Sequence changes in a nanobody designed against a cyclophilin-like domain

The target was a cyclophilin-like domain-containing protein from unclassified Thalassolituus, with the sequence: MTVNKDILRGNQMTVPVIIEVGAIEIPAILNDTVTAAAFAEQLPFTVRVSRYEHDYCGSADDLPCDTSQLRDGWSNGDIGYGAGYFSILFSGEDESAVYKDMMIIGHVDEAYLERIAKLDASLTVTVRRT

The starting nanobody, numbered sequentially along its chain, had the sequence: QVQLQESGGGLVQAGSSLRLACAATGSSIDRYDLGWYRQAPGKQRGMVAIIDFMGDTNYADSVKGRFTISRDNAKNTVYLQMNSLKPEDTATYYCHAELGGPWTLSGGDSEYWGQGTQVTVSS

Computed backbone of the complex, before any changes:
């Protein structure tokens, strides 16, 4: 994985993680939001998710949220965590701007998006530190 | 921009069953909380049954054990199976969809209603 220039600028708030789905290991990076920091403190994190049109989503315990960090829409690969849900958003970014108040906590390695879209309709996902 | 169309209402005798269907067009309903509401003349519109986008259900006390809400996301449709109908179930039944989860839609309109279907239960 090529080192991101933001990492080289000394902003140490990002956290590399691995998303485990069966035998597949998907690299991801957690961002510097309040929610991402709280999420990182509870790793490893395991959740049962189901596939919807644009995401895999499952129930998760509430975490602290700074409402100034909410944003509209997503990029494909974004990881969402809000109001009791965990999501991996794998498609639909071009149409996503109509969705408001999203807490994005990280992003998966985009090389894996095509594989993510072909996974089972129900999955057990484990997120761990690298 | 979800459009909802109810069907399956009618006039039936007490003790009968009916199945209402609500077909959605415009967008997939798989991320929506779905519900059935009813309004009898002179009364407020009230919740009958809700099924959230994850499949969890909730029912009004007056219909528990008699009505079952279900969803078929592949057909973009929500159903209400109504068994052991009583005259007090007489109402216009409305389909409802609201965006599931913590997210909202721009423009402030995160919910949609059908035009309603009449259910009349005679004694």
């Amino acid at each position: 994985m090529t080192v991101n220039k933001d990492i080289l600028r000394g902003n140490q708030m990002t956290v590399p993680v691995i998303i485990e789905v069966g035998a597949i290991e998907i690299p991801a990076i957690l961002n510097d939001t309040v929610t991402a920091a709280a999420f990182a403190e509870q790793l490893p994190f395991t959740v049962r998710v189901s596939r919807y049109e644009h995401d895999y989503c499952g129930s998760a315990d509430d975490l602290p949220c700074d409402t100034s960090q909410l944003r509209d829409g997503w990029s494909n690969g974004d990881i969402g965590y809000g109001a009791g849900y965990f999501s991996i958003l794998f498609s639909g970014e071009d149409e996503s701007a109509v969705y408001k108040d999203m807490m994005i906590i990280g992003h998966v390695d985009e090389a894996y998006l095509e594989r993510i879209a072909k996974l089972d309709a129900s999955l057990t996902v484990t997120v761990r530190r690298t | 921009q979800v459009q909802l169309q109810e069907s399956g209402g009618g006039l039936v005798q007490a003790g009968s069953s009916l199945r209402l269907a609500c077909a959605a067009t415009g967008s997939s309903i798989d991320r929506y909380d779905l519900g059935w509401y009813r309004q009898a003349p002179g009364k407020q519109r009230g919740m009958v049954a809700i099924i959230d986008f994850m499949g969890d259900t909730n029912y009004a006390d007056s219909v528990k054990g008699r009505f079952t809400i279900s969803r078929d996301n592949a057909k973009n449709t929500v159903y209400l199976q109504m068994n052991s109908l009583k005259p007090e179930d007489t109402a216009t039944y409305y389909c409802h969809a609201e965006l599931g989860g913590p997210w909202t839609l721009s423009g402030g309109d995160s919910e949609y209603w059908g035009q309603g279907t009449q259910v009349t239960v005679s004694s």

All structures were predicted, and every statement about binding was computed from their interfaces rather than measured.

The first candidate changed F to L at position 53, in CDR2, and was predicted to bind more tightly. F53 had rested against target Y52, C57 and Y85. Leucine gave up C57, kept both tyrosines and added a hydrogen bond from its backbone to Y85. Nearby, binder D33 engaged target Y85 and binder M54 reached target Y52. Binder D30 drew away from target Y52 and E53, losing a hydrogen bond but also a close approach of two negative charges. The smaller side chain may have let the loops settle more comfortably, and this design became the baseline.

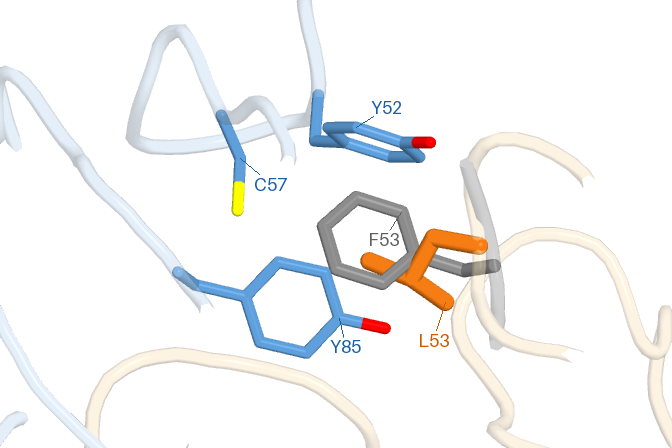
F to L at position 53, with the old binder overlaid on the new pose, the old side chain gray, the new one orange and target Y52, C57 and Y85 blue. In every panel, a dashed line is a polar contact in that particular model; some don't hold up in repeat predictions, and the text doesn't count them.

Changing D to W at position 52 and G to F at position 101 made the modelled interaction much weaker. Binder D52 had hydrogen-bonded to target S59, while binder G101 had grazed target G82, A83 and Y85. The candidate could not be placed reliably, perhaps because one or both rings lacked room.

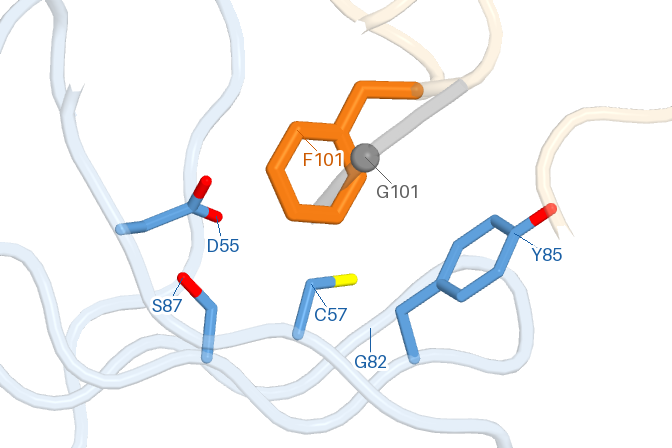
G to F at position 101, with target G82, Y85 and S87.

With D to A at position 30 and P to I at position 102, the nanobody was expected to be a far weaker binder. Its D30 had only brushed target Y52, whereas its P102 had sat against target G80, Y85 and S87. Loss of the rigid proline in CDR3 seemed the likelier cause, although no dependable structure emerged and the changes were not separated.

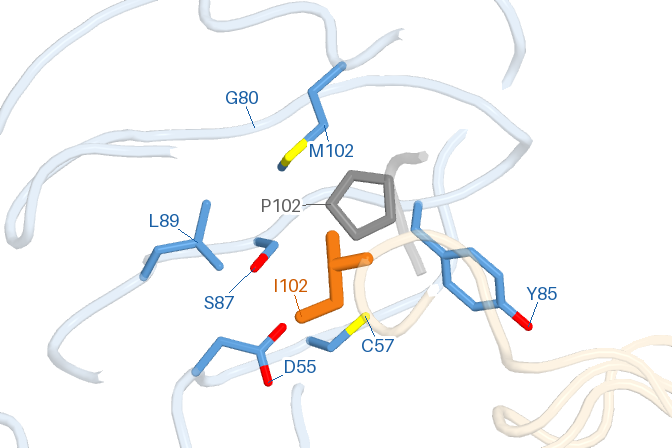
P to I at position 102, overlaid on the earlier pose, with target G80, Y85 and S87.

The next candidate combined R to M at position 31 with D to V at position 52 and was predicted to bind much more weakly. In CDR1, R31 had lain against target Y52 and formed a salt bridge with target D55. Methionine could not supply that charge, nor valine the hydrogen bond to target S59. Either loss could explain why no trustworthy pose was found.

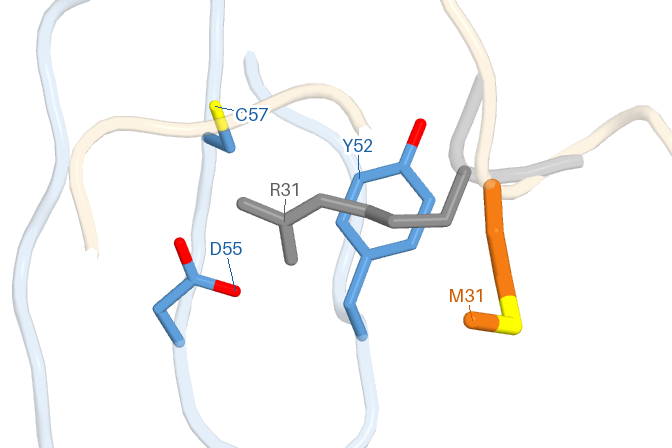
R to M at position 31, overlaid on the earlier pose, with target Y52, D55 and C57.

Two changes in CDR3, L to G at position 105 and G to S at position 107, strengthened the modelled interaction. L105 had leaned on target Y99, and G107 had made no lasting contact. Afterwards, G105 and S107 formed main-chain hydrogen bonds with the backbone of target K100 and V98, respectively. Backbone pairing apparently outweighed the lost hydrophobic contact, though neither change could be credited alone. Both entered the baseline.

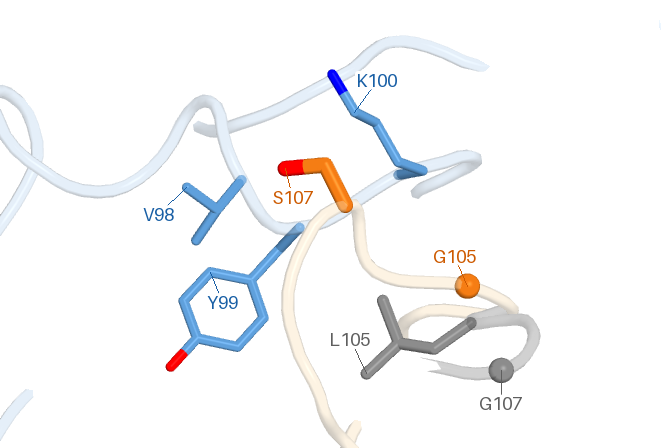
L to G at position 105 and G to S at position 107, with target V98, Y99 and K100.

A candidate carrying D to Y at position 33 and S to Q at position 107 was expected to be a much weaker binder. Both positions kept their contacts, with target Y85 and V98 respectively. The losses fell in CDR2, where L53 no longer hydrogen-bonded to target Y85, and binder M54 and D56 lost contacts with target S59. The larger side chains may have shifted how the nanobody sat.

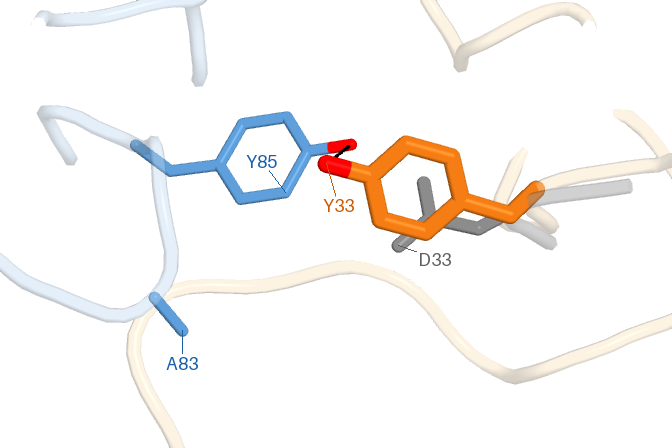
D to Y at position 33, with target A83 and Y85.

When D was changed to E at position 52, the modelled interaction became weaker. Aspartate had hydrogen-bonded to target S59, but glutamate only skimmed S59 and Y85. Since the charge was unchanged, the bond probably depended on side-chain length.

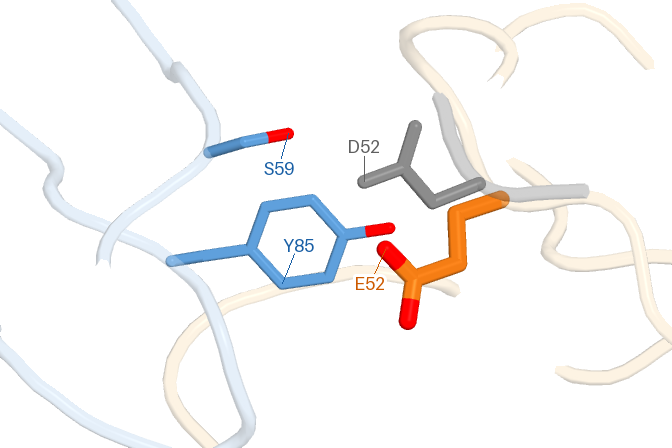
D to E at position 52, with target S59 and Y85.

Changing R to A at position 31 gave a candidate predicted to bind far more weakly. Alanine had neither the reach to cover target Y52 nor the charge to pair with target D55, and no reliable complex was obtained. This single change suggested that the arginine was an anchor in its own right.

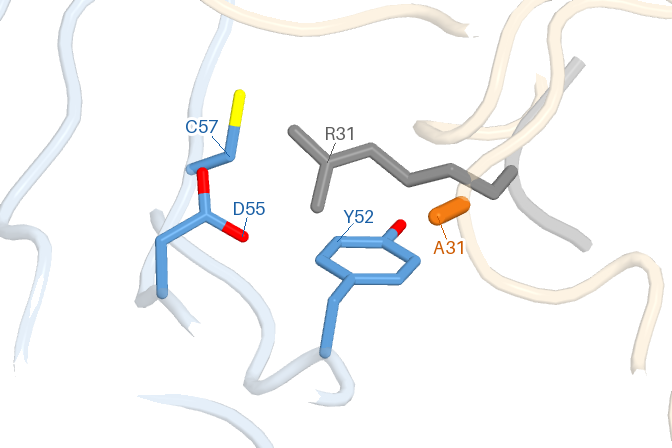
R to A at position 31, with target Y52, D55 and C57.

After a change of L to G at position 99, the nanobody was expected to be a much weaker binder. The leucine had rested on target Y99, whereas glycine made no persistent contact. Binder D33 also stopped packing against target Y85, and binder D52 lost its bond to target S59, so the leucine may have steadied the wider interface.

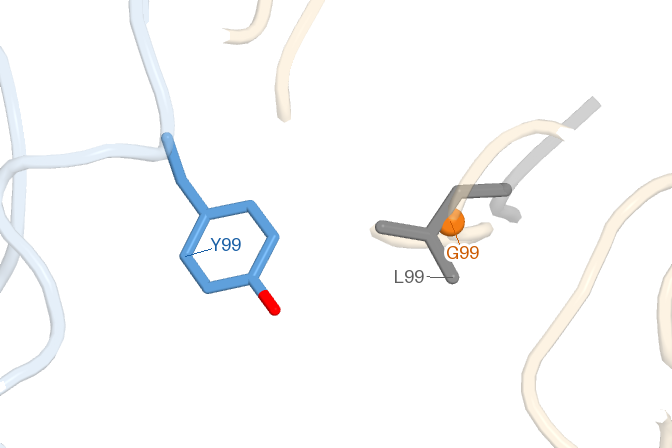
L to G at position 99, with target Y99.

The candidate with M to Q at position 54 and T to R at position 104 was predicted to bind more tightly. M54 had lain against target Y52, G58 and S59. Glutamine left Y52 but added hydrogen bonds to target S59 and to the backbone of target R48 and S59, polar groups well suited to an amide. Binder D56 meanwhile lost its bond to S59. At position 104, arginine kept the main-chain pairing with target K100 and exchanged threonine's bond to the backbone of target D101 for packing against target L70 and D101. The two contributions were not separated, and both changes joined the baseline.

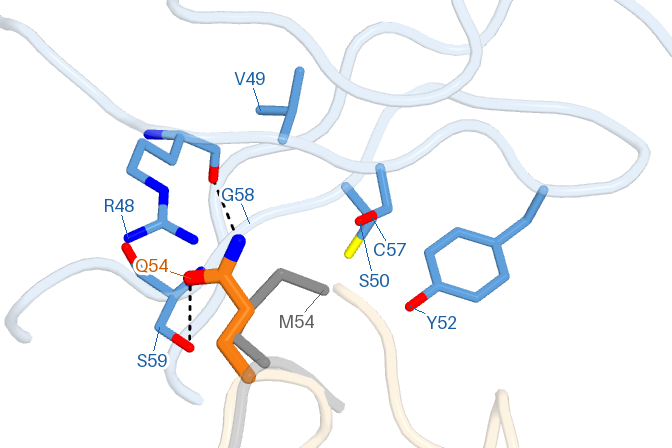
M to Q at position 54, with target R48, Y52, G58 and S59.

Pairing Q to R at position 54 with P to F at position 102 greatly weakened the modelled interaction. The changes removed the amide that bonded to target R48 and S59 and the compact ring that met target G80 and S87. The resulting pose was too uncertain to show what the replacements did.

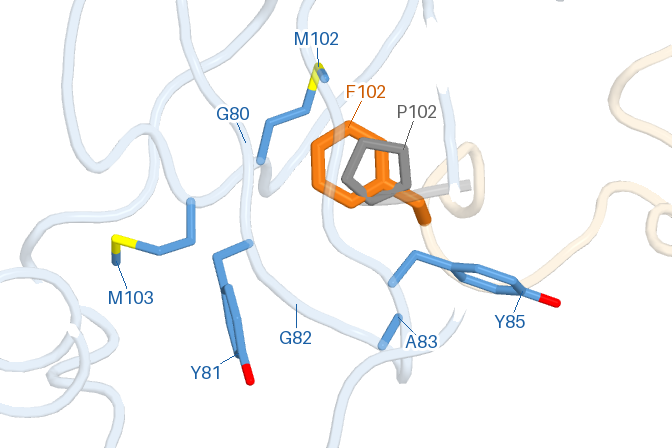
P to F at position 102, with target G80, Y85 and M102.

With R changed to K at position 31, the nanobody was predicted to bind much more weakly. Lysine preserved the positive charge, yet no convincing pose emerged. The contacts with target D55 and Y52 probably relied on arginine's longer reach or its flat guanidinium group.

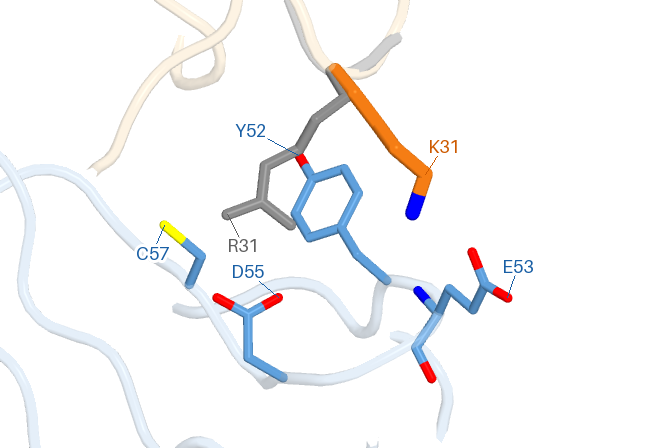
R to K at position 31, overlaid on the earlier pose, with target Y52, E53 and D55.

Another candidate changed G to A at position 101 and R to M at position 104, and was expected to be a far weaker binder. G101 had lain just within reach of target C57, G82, A83 and Y85, where even a methyl group might crowd the loop. Methionine might also have failed to replace arginine against target L70 and D101. Without a reliable structure, the cause remained open.

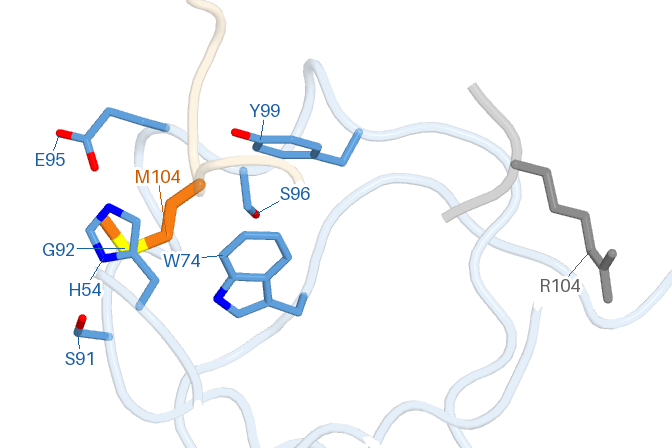
R to M at position 104, overlaid on the earlier pose, with target W74, E95 and Y99.

On its own, Q to R at position 54 made the modelled interaction much weaker. Arginine still hydrogen-bonded to target S59 and lay against S59 and Y85, but glutamine's bonds to the target backbone were gone. Binder D52, R104 and S106 also lost contacts with target S59, L70 and V98, respectively. The longer, charged side chain appeared to disturb both CDR2 and CDR3.

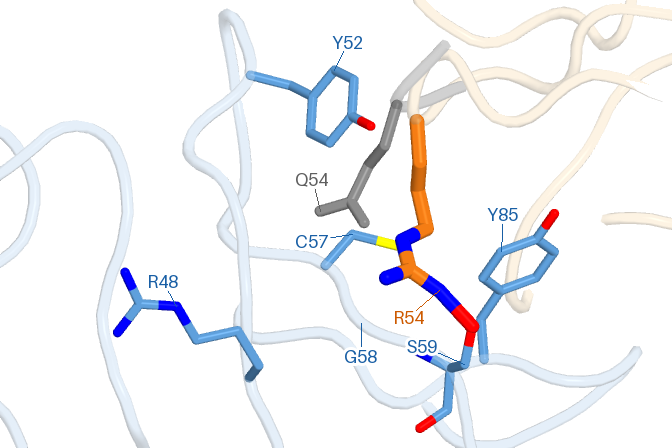
Q to R at position 54, with the old binder overlaid on the new pose beside target R48, S59 and Y85.

Combining R to K at position 31 with G to Y at position 105 produced a candidate predicted to bind far more weakly. Lysine held neither target Y52 nor D55, and tyrosine merely grazed target K100, where glycine had paired with the backbone. Binder R104 lost target L70, and binder S106 lost its bond to target V98. Because the lysine alone had been so costly, the tyrosine's share was unclear.

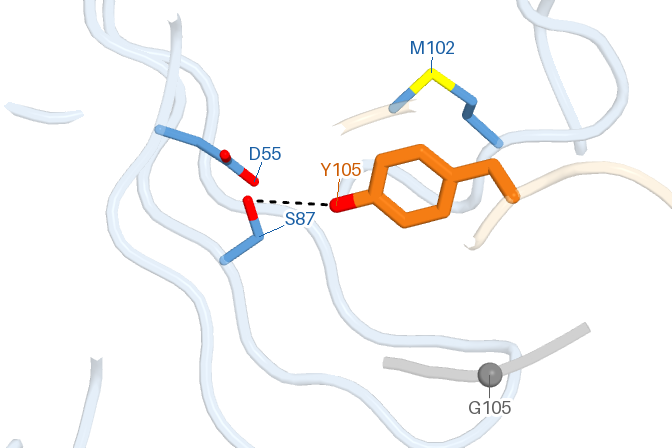
G to Y at position 105, with the old binder overlaid on the new pose beside target D55, S87 and M102.

A change of P to E at position 102 left the modelled interaction far weaker. Proline had fitted against target G80 and S87, and the candidate could not be positioned with confidence. Glutamate may have loosened the loop or brought a charge into a site better suited to a small nonpolar ring.

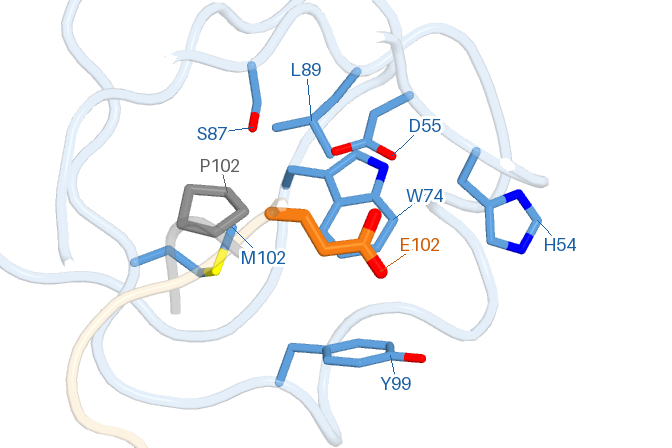
P to E at position 102, with target D55, W74 and S87.

The nanobody bearing Q to R at position 54 and S to T at position 106 was expected to be a much weaker binder. Q54 had bonded to target R48 and S59, and S106 to the backbone of target V98, but no dependable pose showed the fate of these bonds. The arginine alone could have accounted for the result, so little was learned about threonine.

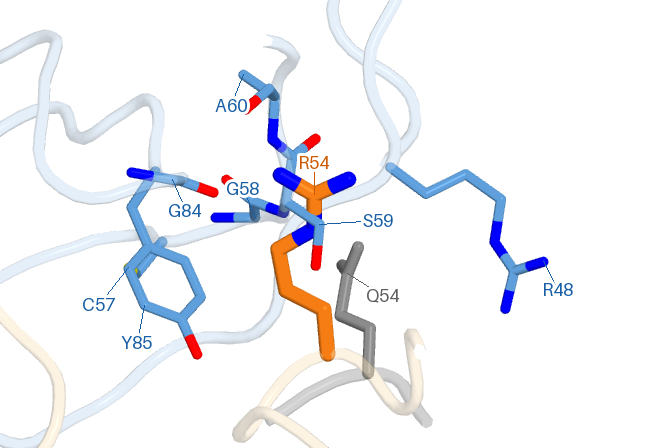
Q to R at position 54, overlaid on the earlier pose, with target R48, G58 and S59.

With R to L at position 31 and G to S at position 100, predicted binding was much weaker. Leucine could not form the salt bridge to target D55, while binder G100 had made only glancing contact with target Y85. The pose was uncertain, but the outcome matched every other replacement of the arginine.

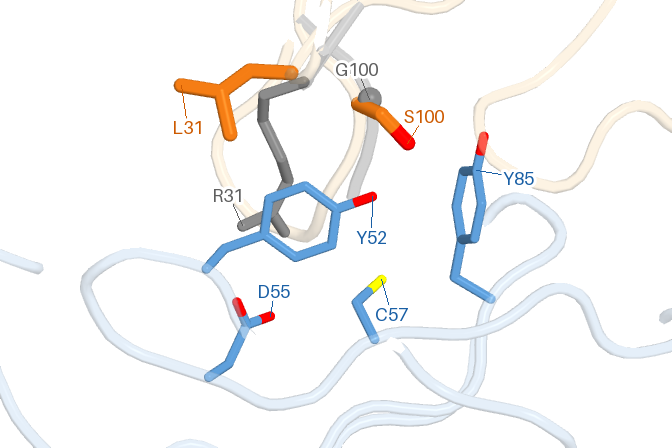
R to L at position 31 and G to S at position 100, overlaid on the earlier pose, with target Y52, D55 and Y85.

The best design carried F to L at position 53, M to Q at position 54, T to R at position 104, L to G at position 105 and G to S at position 107. Its interface was modelled with confidence, and it was predicted to bind far more tightly than the starting nanobody. Its sequence was: QVQLQESGGGLVQAGSSLRLACAATGSSIDRYDLGWYRQAPGKQRGMVAIIDLQGDTNYADSVKGRFTISRDNAKNTVYLQMNSLKPEDTATYYCHAELGGPWRGSSGDSEYWGQGTQVTVSS

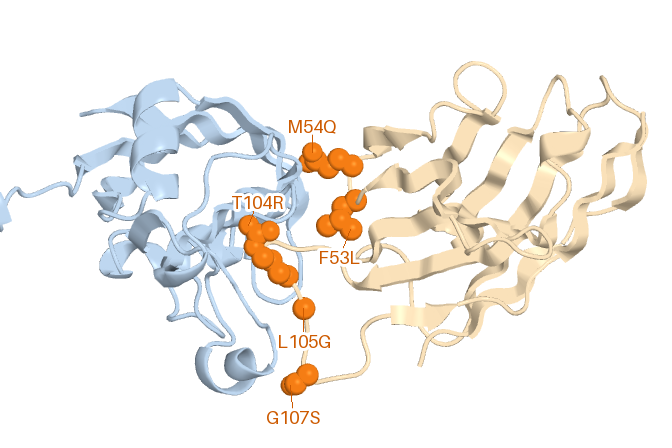
The whole final complex, with the target pale blue, the binder pale orange and the side chains that differ from the start as orange spheres.

Overall, the predictions favored arginine at binder position 31, lying on target Y52 and paired with target D55. Around target Y85 they favored aspartate at position 33 and leucine at position 53, the latter also reaching target Y52. Target S59 and the nearby backbone were best served by polar side chains of particular lengths, aspartate at position 52 and glutamine at position 54. In CDR3, the preferred design placed leucine at position 99 against target Y99 and proline at position 102 against target G80 and S87. Binder W103, which was never varied, lay against target W74, Y99 and M102. Binder R104, G105, S106 and S107 then hydrogen-bonded to the backbone of target K100 and V98, mostly through their own main chain.

The predictions disfavored replacing binder R31, even with lysine, as well as glutamate at position 52 or 102, arginine at position 54 and glycine at position 99. Larger side chains at positions 33, 100, 101 and 105 to 107 also accompanied weaker predicted binding, but those cautions were less certain because each rested on paired changes.